Student: The target is a bacterial acyl-CoA thioesterase, with this sequence: MLIHKTKVQVLFGDTDPYGVVYFVAYFRYFHQGIEEFLRHIGISPKTFFRNREEKFGMPKVAADCRFFMPAFYGDLLEMHTSIKEVKEKAIVFQFQFYRPPETRLAAEGSVTFVAIDHAWNAIPLPKIIAEKIEGL

The starting minibinder is: RENLAFFFRMARQAREEFPSHGPDSSAYLLKINSGIYRVFFVTRRGDRYILIRIEYDSKKGEPTVRIVLVDKEKLEELIKAFAR

Modelled complex:
């Protein structure tokens, strides 16, 4: 299983008045991890989410996050991004967050993409994506 | 107790992020049942809907968030299931 590690600097704008990270910020961090993962395996993020030449889109259709401990303004988080599941028409990414030097998991989550055509019909994963993921 | 405070903090954060009025308005439902705390937000995005559930189950100990993009038919089904 390929795991891509991303360092996430918690910015002032990511936090509430008590300095605690907004839960919505984690979903932005997920997106960052996905983009880095895609680049690492040779897929340009620009052509993954929407590919006009190959006539497909990869919208996010579901996401979740479970929170074990808060994170704070100024923290440098370590996010681990990997593929949880590959389905005929969908890919599920998973994420684990750590707050070093703390070794316990701070949060974990997932994001689900479904491949679609121009009419929003679910389609099998495009070959150019499936081949890159199959080699992992 | 820490996790319950965390749940209410997240519910407040969600209310700040997803206003409850306008053409793309969110609905807010708070239901508390036997130590399970839930809040739902629904917002419209074109012909689709985003349903957000924030949940704390005192027996399980950690709060969760789930977000789904659905059509109207599926939204009605999920609200019924989530409200249970």
């Amino acid at each position: 299983m390929l795991i891509h590690k991303t360092k996430v600097q918690v910015l002032f704008g990511d936090t509430d008045p008590y300095g605690v990270v907004y839960f919505v910020a984690y979903f932005r961090y997920f997106h960052q991890g996905i983009e880095e993962f895609l680049r690492h395996i040779g897929i340009s993020p620009k052509t993954f989410f929407r590919n006009r030449e190959e006539k497909f889109g990869m919208p996010k259709v579901a996401a979740d996050c479970r929170f074990f401990m808060p994170a704070f303004y100024g923290d440098l988080l370590e996010m681990h991004t990997s593929i949880k599941e590959v389905k005929e028409k969908a890919i599920v990414f998973q994420f684990q967050f750590y707050r070093p030097p703390e070794t316990r998991l701070a949060a974990e989550g997932s994001v689900t993409f479904v491949a679609i055509d121009h009419a929003w019909n679910a389609i099998p994963l495009p070959k150019i994506i499936a081949e890159k993921i199959e080699g992992l | 107790r820490e996790n319950l405070a965390f749940f209410f903090r997240m519910a407040r954060q969600a209310r700040e992020e997803f206003p409850s009025h306008g053409p793309d308005s969110s609905a807010y439902l708070l239901k508390i049942n036997s130590g399970i705390y839930r809040v739902f937000f629904v917002t419209r995005r074109g012909d689709r809907y985003i349903l957000i559930r924030i949940e704390y189950d005192s027996k399980k100990g950690e709060p969760t968030v789930r977000i789904v993009l659905v059509d109207k038919e599926k939204l009605e089904e999920l609200i019924k299931a989530f409200a249970r």

Tutor: All structures and binding effects discussed here are computed predictions; none are measured.

Student: The first trial is Arg9Phe/Ile54Leu/Leu69Asp. Binder Arg9 forms a salt bridge with target Asp16 and touches target Val20, binder Ile54 rests on target Phe23, and binder Leu69 on target Val61 and Trp120. Is binding tightened or loosened?

Tutor: Loosened, by the look of the prediction, so the starting design remains the current lead. Phe9 touches target Tyr18 and Val20 but gives up the salt bridge. Leu54 still meets target Phe23, while Asp69 keeps a backbone hydrogen bond to target Val61 but loses Trp120. Either loss could be responsible.

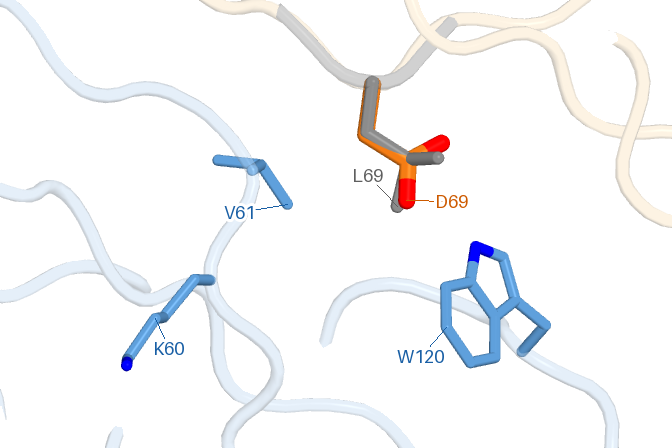
Leu69Asp near target Lys60, Val61 and Trp120, with the old side chain gray, the new one orange and target residues blue. Each close-up shows one of several predicted models, with close polar atoms joined by dashes; some don't hold up in repeat predictions, and the text doesn't count them.

Student: Ala14, in the binder's first helix, touches target Phe23. Is it true, as my colleague thinks, that Ala14Phe binds more poorly?

Tutor: No, predicted binding is comparable, and the current lead stays. The ring reaches target Tyr22, Phe23 and Val24, and a backbone hydrogen bond to Tyr22 appears. However, binder Gln13 loses its hold on Phe23, which may cancel the gain.

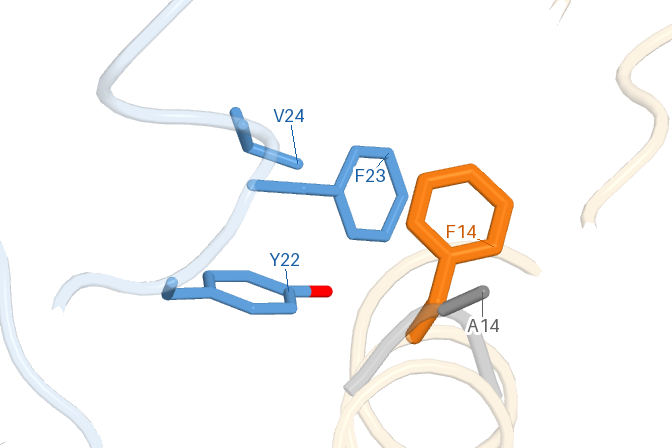
Ala14Phe beside target Tyr22, Phe23 and Val24.

Student: Further along that helix, Glu17 lies against target Val24. How does Glu17Ser fare?

Tutor: About equally in the prediction, so it is not kept. The shorter serine only grazes Val24, suggesting that this contact contributes little.

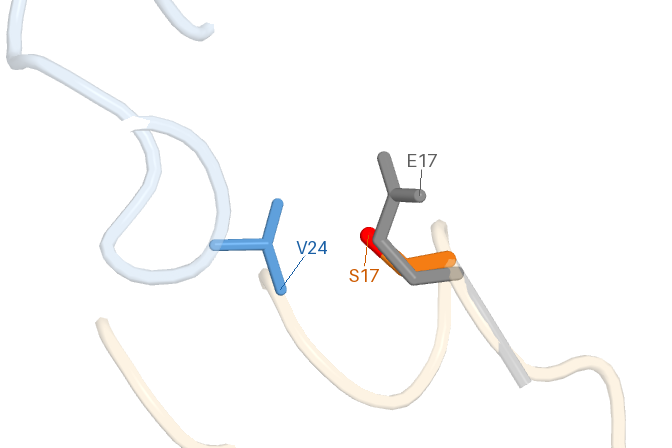
Glu17Ser beside target Val24.

Student: Glu62, on the binder's fourth strand, contacts target Arg66 and Phe68. How does predicted affinity change with Glu62Thr?

Tutor: It holds steady, and Glu62 stays. Threonine keeps both contacts and hydrogen-bonds to target Arg66, so a negative charge seems unnecessary here.

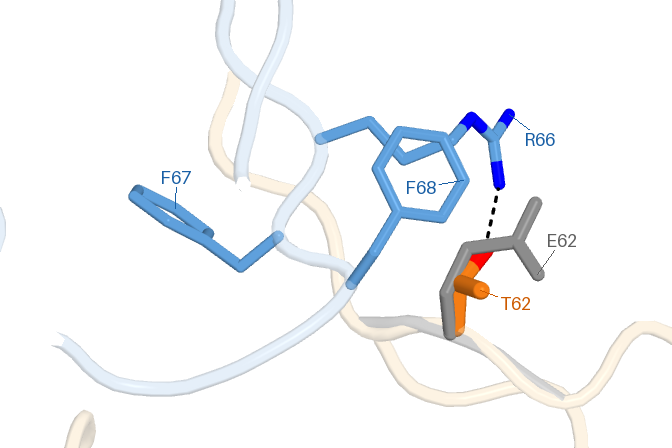
Glu62Thr with target Arg66, Phe67 and Phe68.

Student: The binder's own Arg66 forms a salt bridge with target Asp64, while its helical Ala5 has no stable target contact. Does Ala5Pro/Arg66Lys bind more tightly than the current lead?

Tutor: No, just as tightly, as modelled, and neither replacement is kept. Pro5 makes no lasting contact, and Lys66 only brushes target Ala63 and Asp64. That salt bridge appears dispensable.

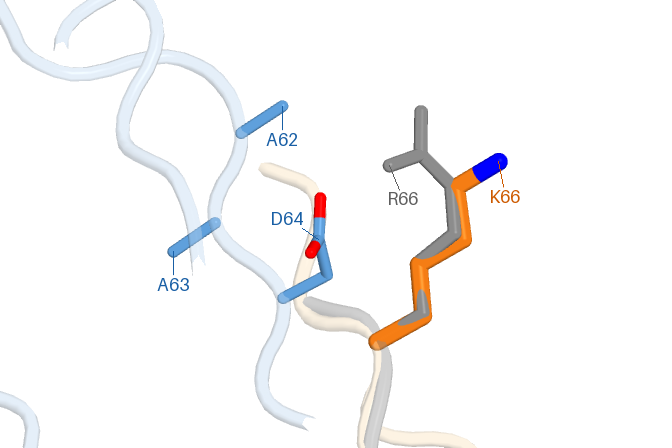
Binder Arg66Lys with target Ala62, Ala63 and Asp64.

Student: Glu62Asp/Arg66Asp changes both the binder residue touching target Arg66 and Phe68 and the one paired with target Asp64. Would I regret ordering it?

Tutor: Probably; predicted binding gets far worse, and the pair is dropped. The binder cannot be placed reliably, so there are no new contacts to read. Asp66 may repel target Asp64, which could cost more than merely losing a salt bridge. Aspartate also suits strands poorly, so either replacement could contribute.

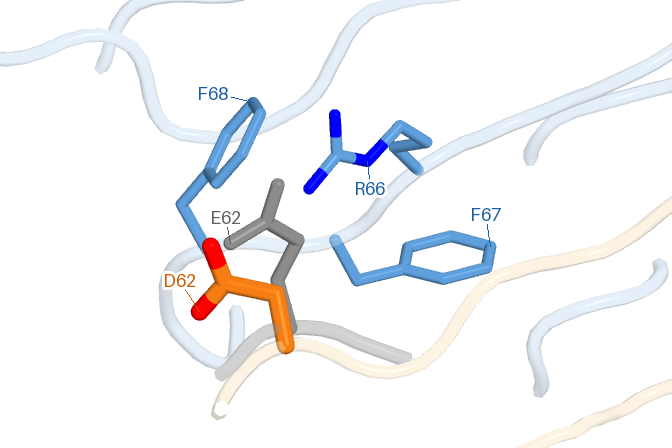
Glu62Asp with target Arg66, Phe67 and Phe68.

Student: Next is Gln13Arg/Ile54Leu/Glu62Ile. Binder Gln13 touches target Tyr22 and Phe23, hydrogen-bonding to Asp16 and the Phe23 backbone. Binder Ile54 meets target Phe23, and Glu62 meets target Arg66 and Phe68. Is binding tightened or loosened?

Tutor: Tightened, according to the prediction, and this becomes the current lead. Arg13 hydrogen-bonds to the backbone of target Thr15 and lies against Tyr22. Leu54 has no stable target contact, and Ile62 rests on target Phe68. Isoleucine favors strands and suits an aromatic neighbor, which may help, but this trial cannot separate the three replacements.

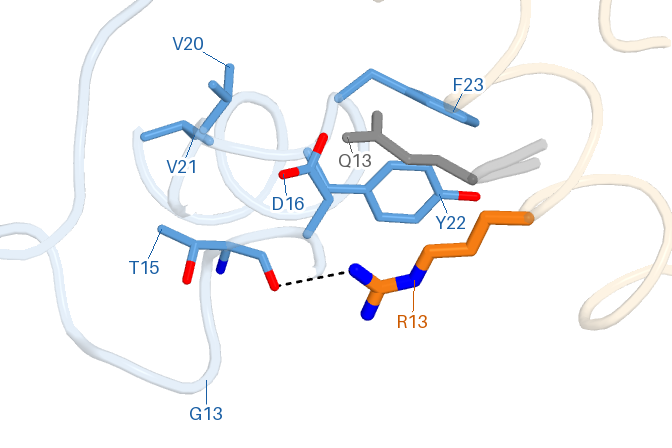
Gln13Arg among target residues including Thr15, Asp16, Tyr22 and Phe23.

Student: Arg1Ser/Arg13Gln/Val39Ala removes the arginine touching target Thr15 and Tyr22 and changes two binder residues without stable target contacts. My colleague expects poorer binding. Is that so?

Tutor: No, computed binding is comparable, so the current lead keeps all three residues. Gln13 recovers its hydrogen bonds to target Asp16 and the Phe23 backbone. Either side chain seems to serve, hinting that the previous gain owes more to binder position 54 or 62.

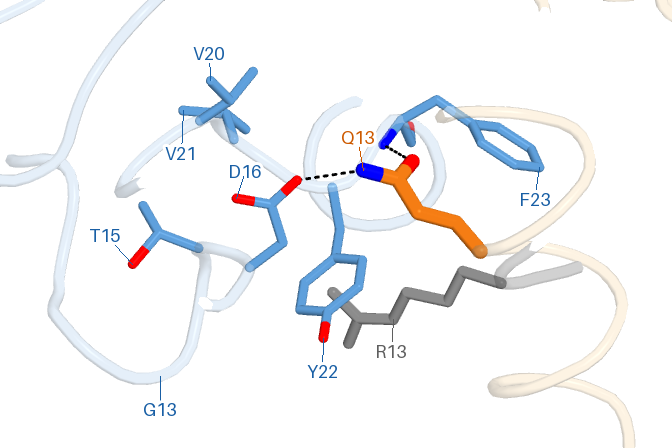
Arg13Gln among target residues including Thr15, Asp16, Tyr22 and Phe23.

Student: On the binder's third and fourth strands, Arg48 leans on target Trp120 and Val68 skims target Val61 and Ala62. How does Arg48Phe/Val68Leu fare?

Tutor: It is predicted to fare about equally, and is not carried forward. Phe48 also meets Trp120, and Leu68 settles against Ala62. Extra hydrophobic bulk here apparently adds little.

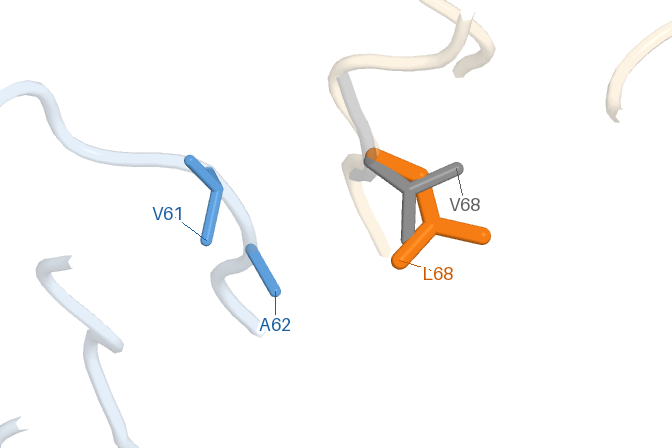
Val68Leu beside target Val61 and Ala62.

Student: Met10, in the binder's first helix, contacts target Tyr22, Phe23 and Phe67. What happens to predicted affinity with Met10Gln?

Tutor: It holds steady, so Met10 stays. Glutamine keeps the first two contacts and hydrogen-bonds to the backbone of target Val21 and Phe23, but loses Phe67. The polar gains may just balance the hydrophobic loss.

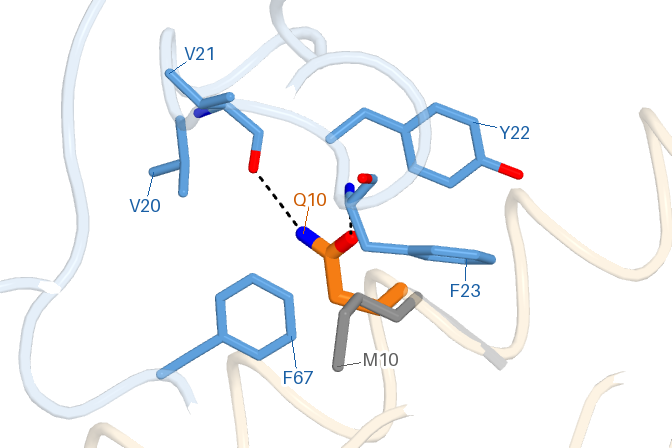
Met10Gln with target Val20, Val21, Tyr22, Phe23 and Phe67.

Student: Binder Pro63 sits against target Phe67, and their backbones share a hydrogen bond. Does Pro63Ser bind more tightly?

Tutor: No, less tightly in the prediction, so proline stays. Serine keeps both interactions, so the local contacts do not explain the drop, although binder Glu17 loses a hydrogen bond to target Tyr22. Proline's rigid ring may help hold the strand in shape.

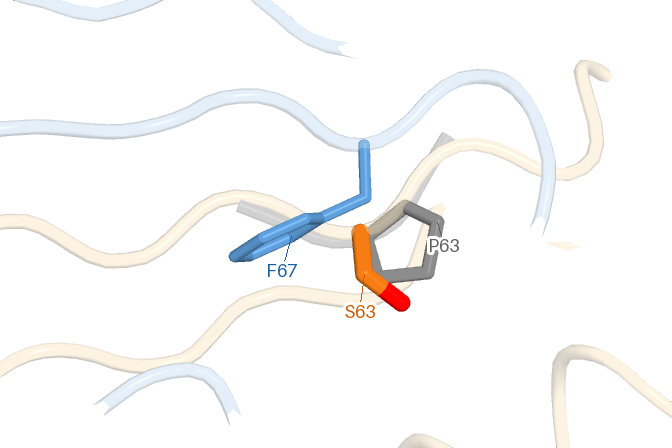
Pro63Ser beside target Phe67.

Student: Binder Phe6, in the first helix, touches target Val20 and Phe67, and binder Ile62 touches target Phe68. Would I regret ordering Phe6Leu/Ile62Leu?

Tutor: Probably; modelled binding is far worse, and the current lead stands. Leu6 has no stable target contact, and Leu62 merely grazes target Phe67. Both remain hydrophobic, so shape probably matters, though the blame cannot be assigned to either alone.

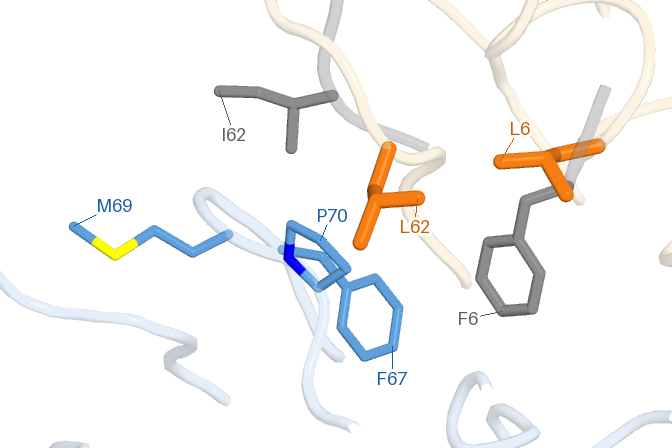
Phe6Leu/Ile62Leu with target Phe67, Met69 and Pro70, the old binder laid onto the new pose.

Student: Phe6Ile/Ala14Phe changes that same Phe6 along with binder Ala14, which touches target Phe23 and has a backbone hydrogen bond to Tyr22. Is binding tightened or loosened?

Tutor: Tightened, going by the prediction, and both replacements enter the current lead. Ile6 contacts target Val20 and Pro70. Phe14 keeps the hydrogen bond and spreads across target Tyr22, Phe23 and Val24. Since Ala14Phe makes little difference in the starting design, the gain may come from Ile6 or from the ring working better among changed neighbors.

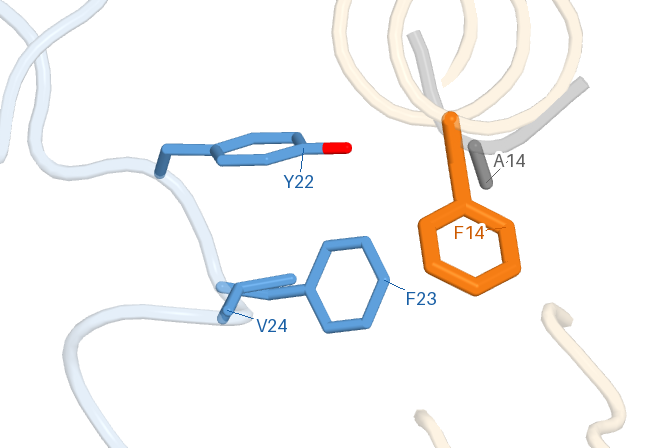
Ala14Phe with target Tyr22, Phe23 and Val24.

Student: Phe14Met replaces the ring lying on those three target residues. Does it bind more poorly, as my colleague thinks?

Tutor: Yes, the prediction agrees with your colleague, and Phe14 stays. Methionine retains only target Phe23. In this setting, a broad aromatic ring seems to cover the patch better than a flexible chain.

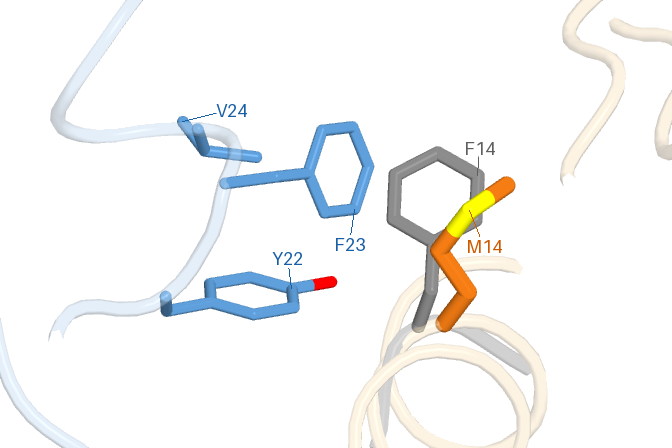
Phe14Met with target Tyr22, Phe23 and Val24.

Student: Binder Met10 now touches only target Tyr22 and Phe23. How does Met10Gln fare against the current lead?

Tutor: It fares better in the prediction and is kept. Gln10 preserves both contacts and hydrogen-bonds to the backbone of target Val21 and Phe23, this time also reaching Asp16. Methionine no longer touches target Phe67 in this background, so the replacement plausibly sacrifices less and gains more than before.

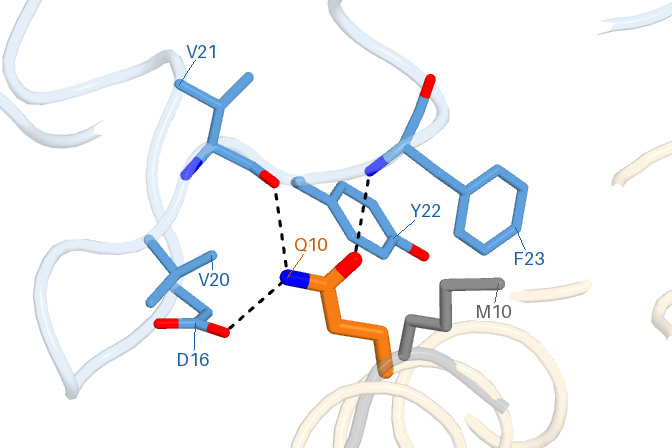
Met10Gln with target Asp16, Val20, Val21, Tyr22 and Phe23.

Student: Binder Phe18 and Arg84 lie in loops and Ile32 in the first strand, all without stable target contacts. Does Phe18Val/Ile32Tyr/Arg84Gln bind more tightly?

Tutor: No, it is expected to bind just as tightly, and is not adopted. None of the new side chains engages the target either, which probably explains the result.

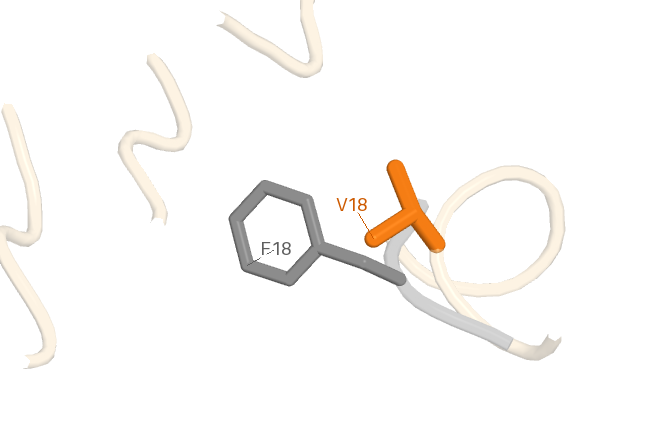
Phe18Val, with no target residue close enough to be drawn.

Student: Which design is best overall?

Tutor: The one carrying Phe6Ile/Met10Gln/Gln13Arg/Ala14Phe/Ile54Leu/Glu62Ile. Its interface is confidently modelled, and its predicted binding is far better than the starting design's. Its sequence is: RENLAIFFRQARRFREEFPSHGPDSSAYLLKINSGIYRVFFVTRRGDRYILIRLEYDSKKGIPTVRIVLVDKEKLEELIKAFAR

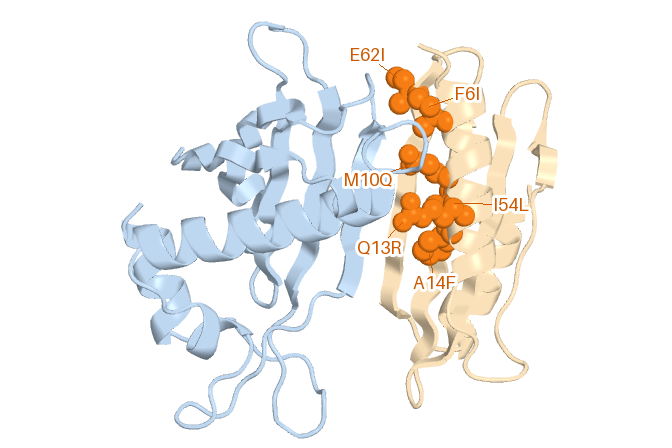
The whole final complex, with the target pale blue, the binder pale orange and side chains that differ from the start as orange spheres.

Student: What does this target want from a binder?

Tutor: The predictions favor a strand and a helix working together. The binder's fourth strand pairs with a target strand through backbone hydrogen bonds, joining binder Pro63, Val65, Ile67 and Leu69 to target Phe67, Cys65, Ala63 and Val61, respectively. Their nonpolar side chains cover target Phe23, Phe27, Phe67 and Trp120. Proline is favored over serine at binder position 63, and isoleucine at 62 appears to suit target Phe68.

On the binder's helix, the favored combination is isoleucine at 6 against target Val20 and Pro70, arginine at 9 paired with target Asp16, glutamine at 10 bonding to Asp16 and the nearby target backbone, and phenylalanine at 14 across target Tyr22, Phe23 and Val24. Binder position 13 seems to accept arginine or glutamine. These choices depend on each other: Gln10 improves predicted binding only once Ile6 and Phe14 are present.

The predictions argue most strongly against aspartates together at binder positions 62 and 66, and leucines together at 6 and 62. They also disfavor methionine at 14 and the combination that removes Arg9 and Leu69. Replacements at binder positions 17, 48 and 68, or away from the interface, make little predicted difference.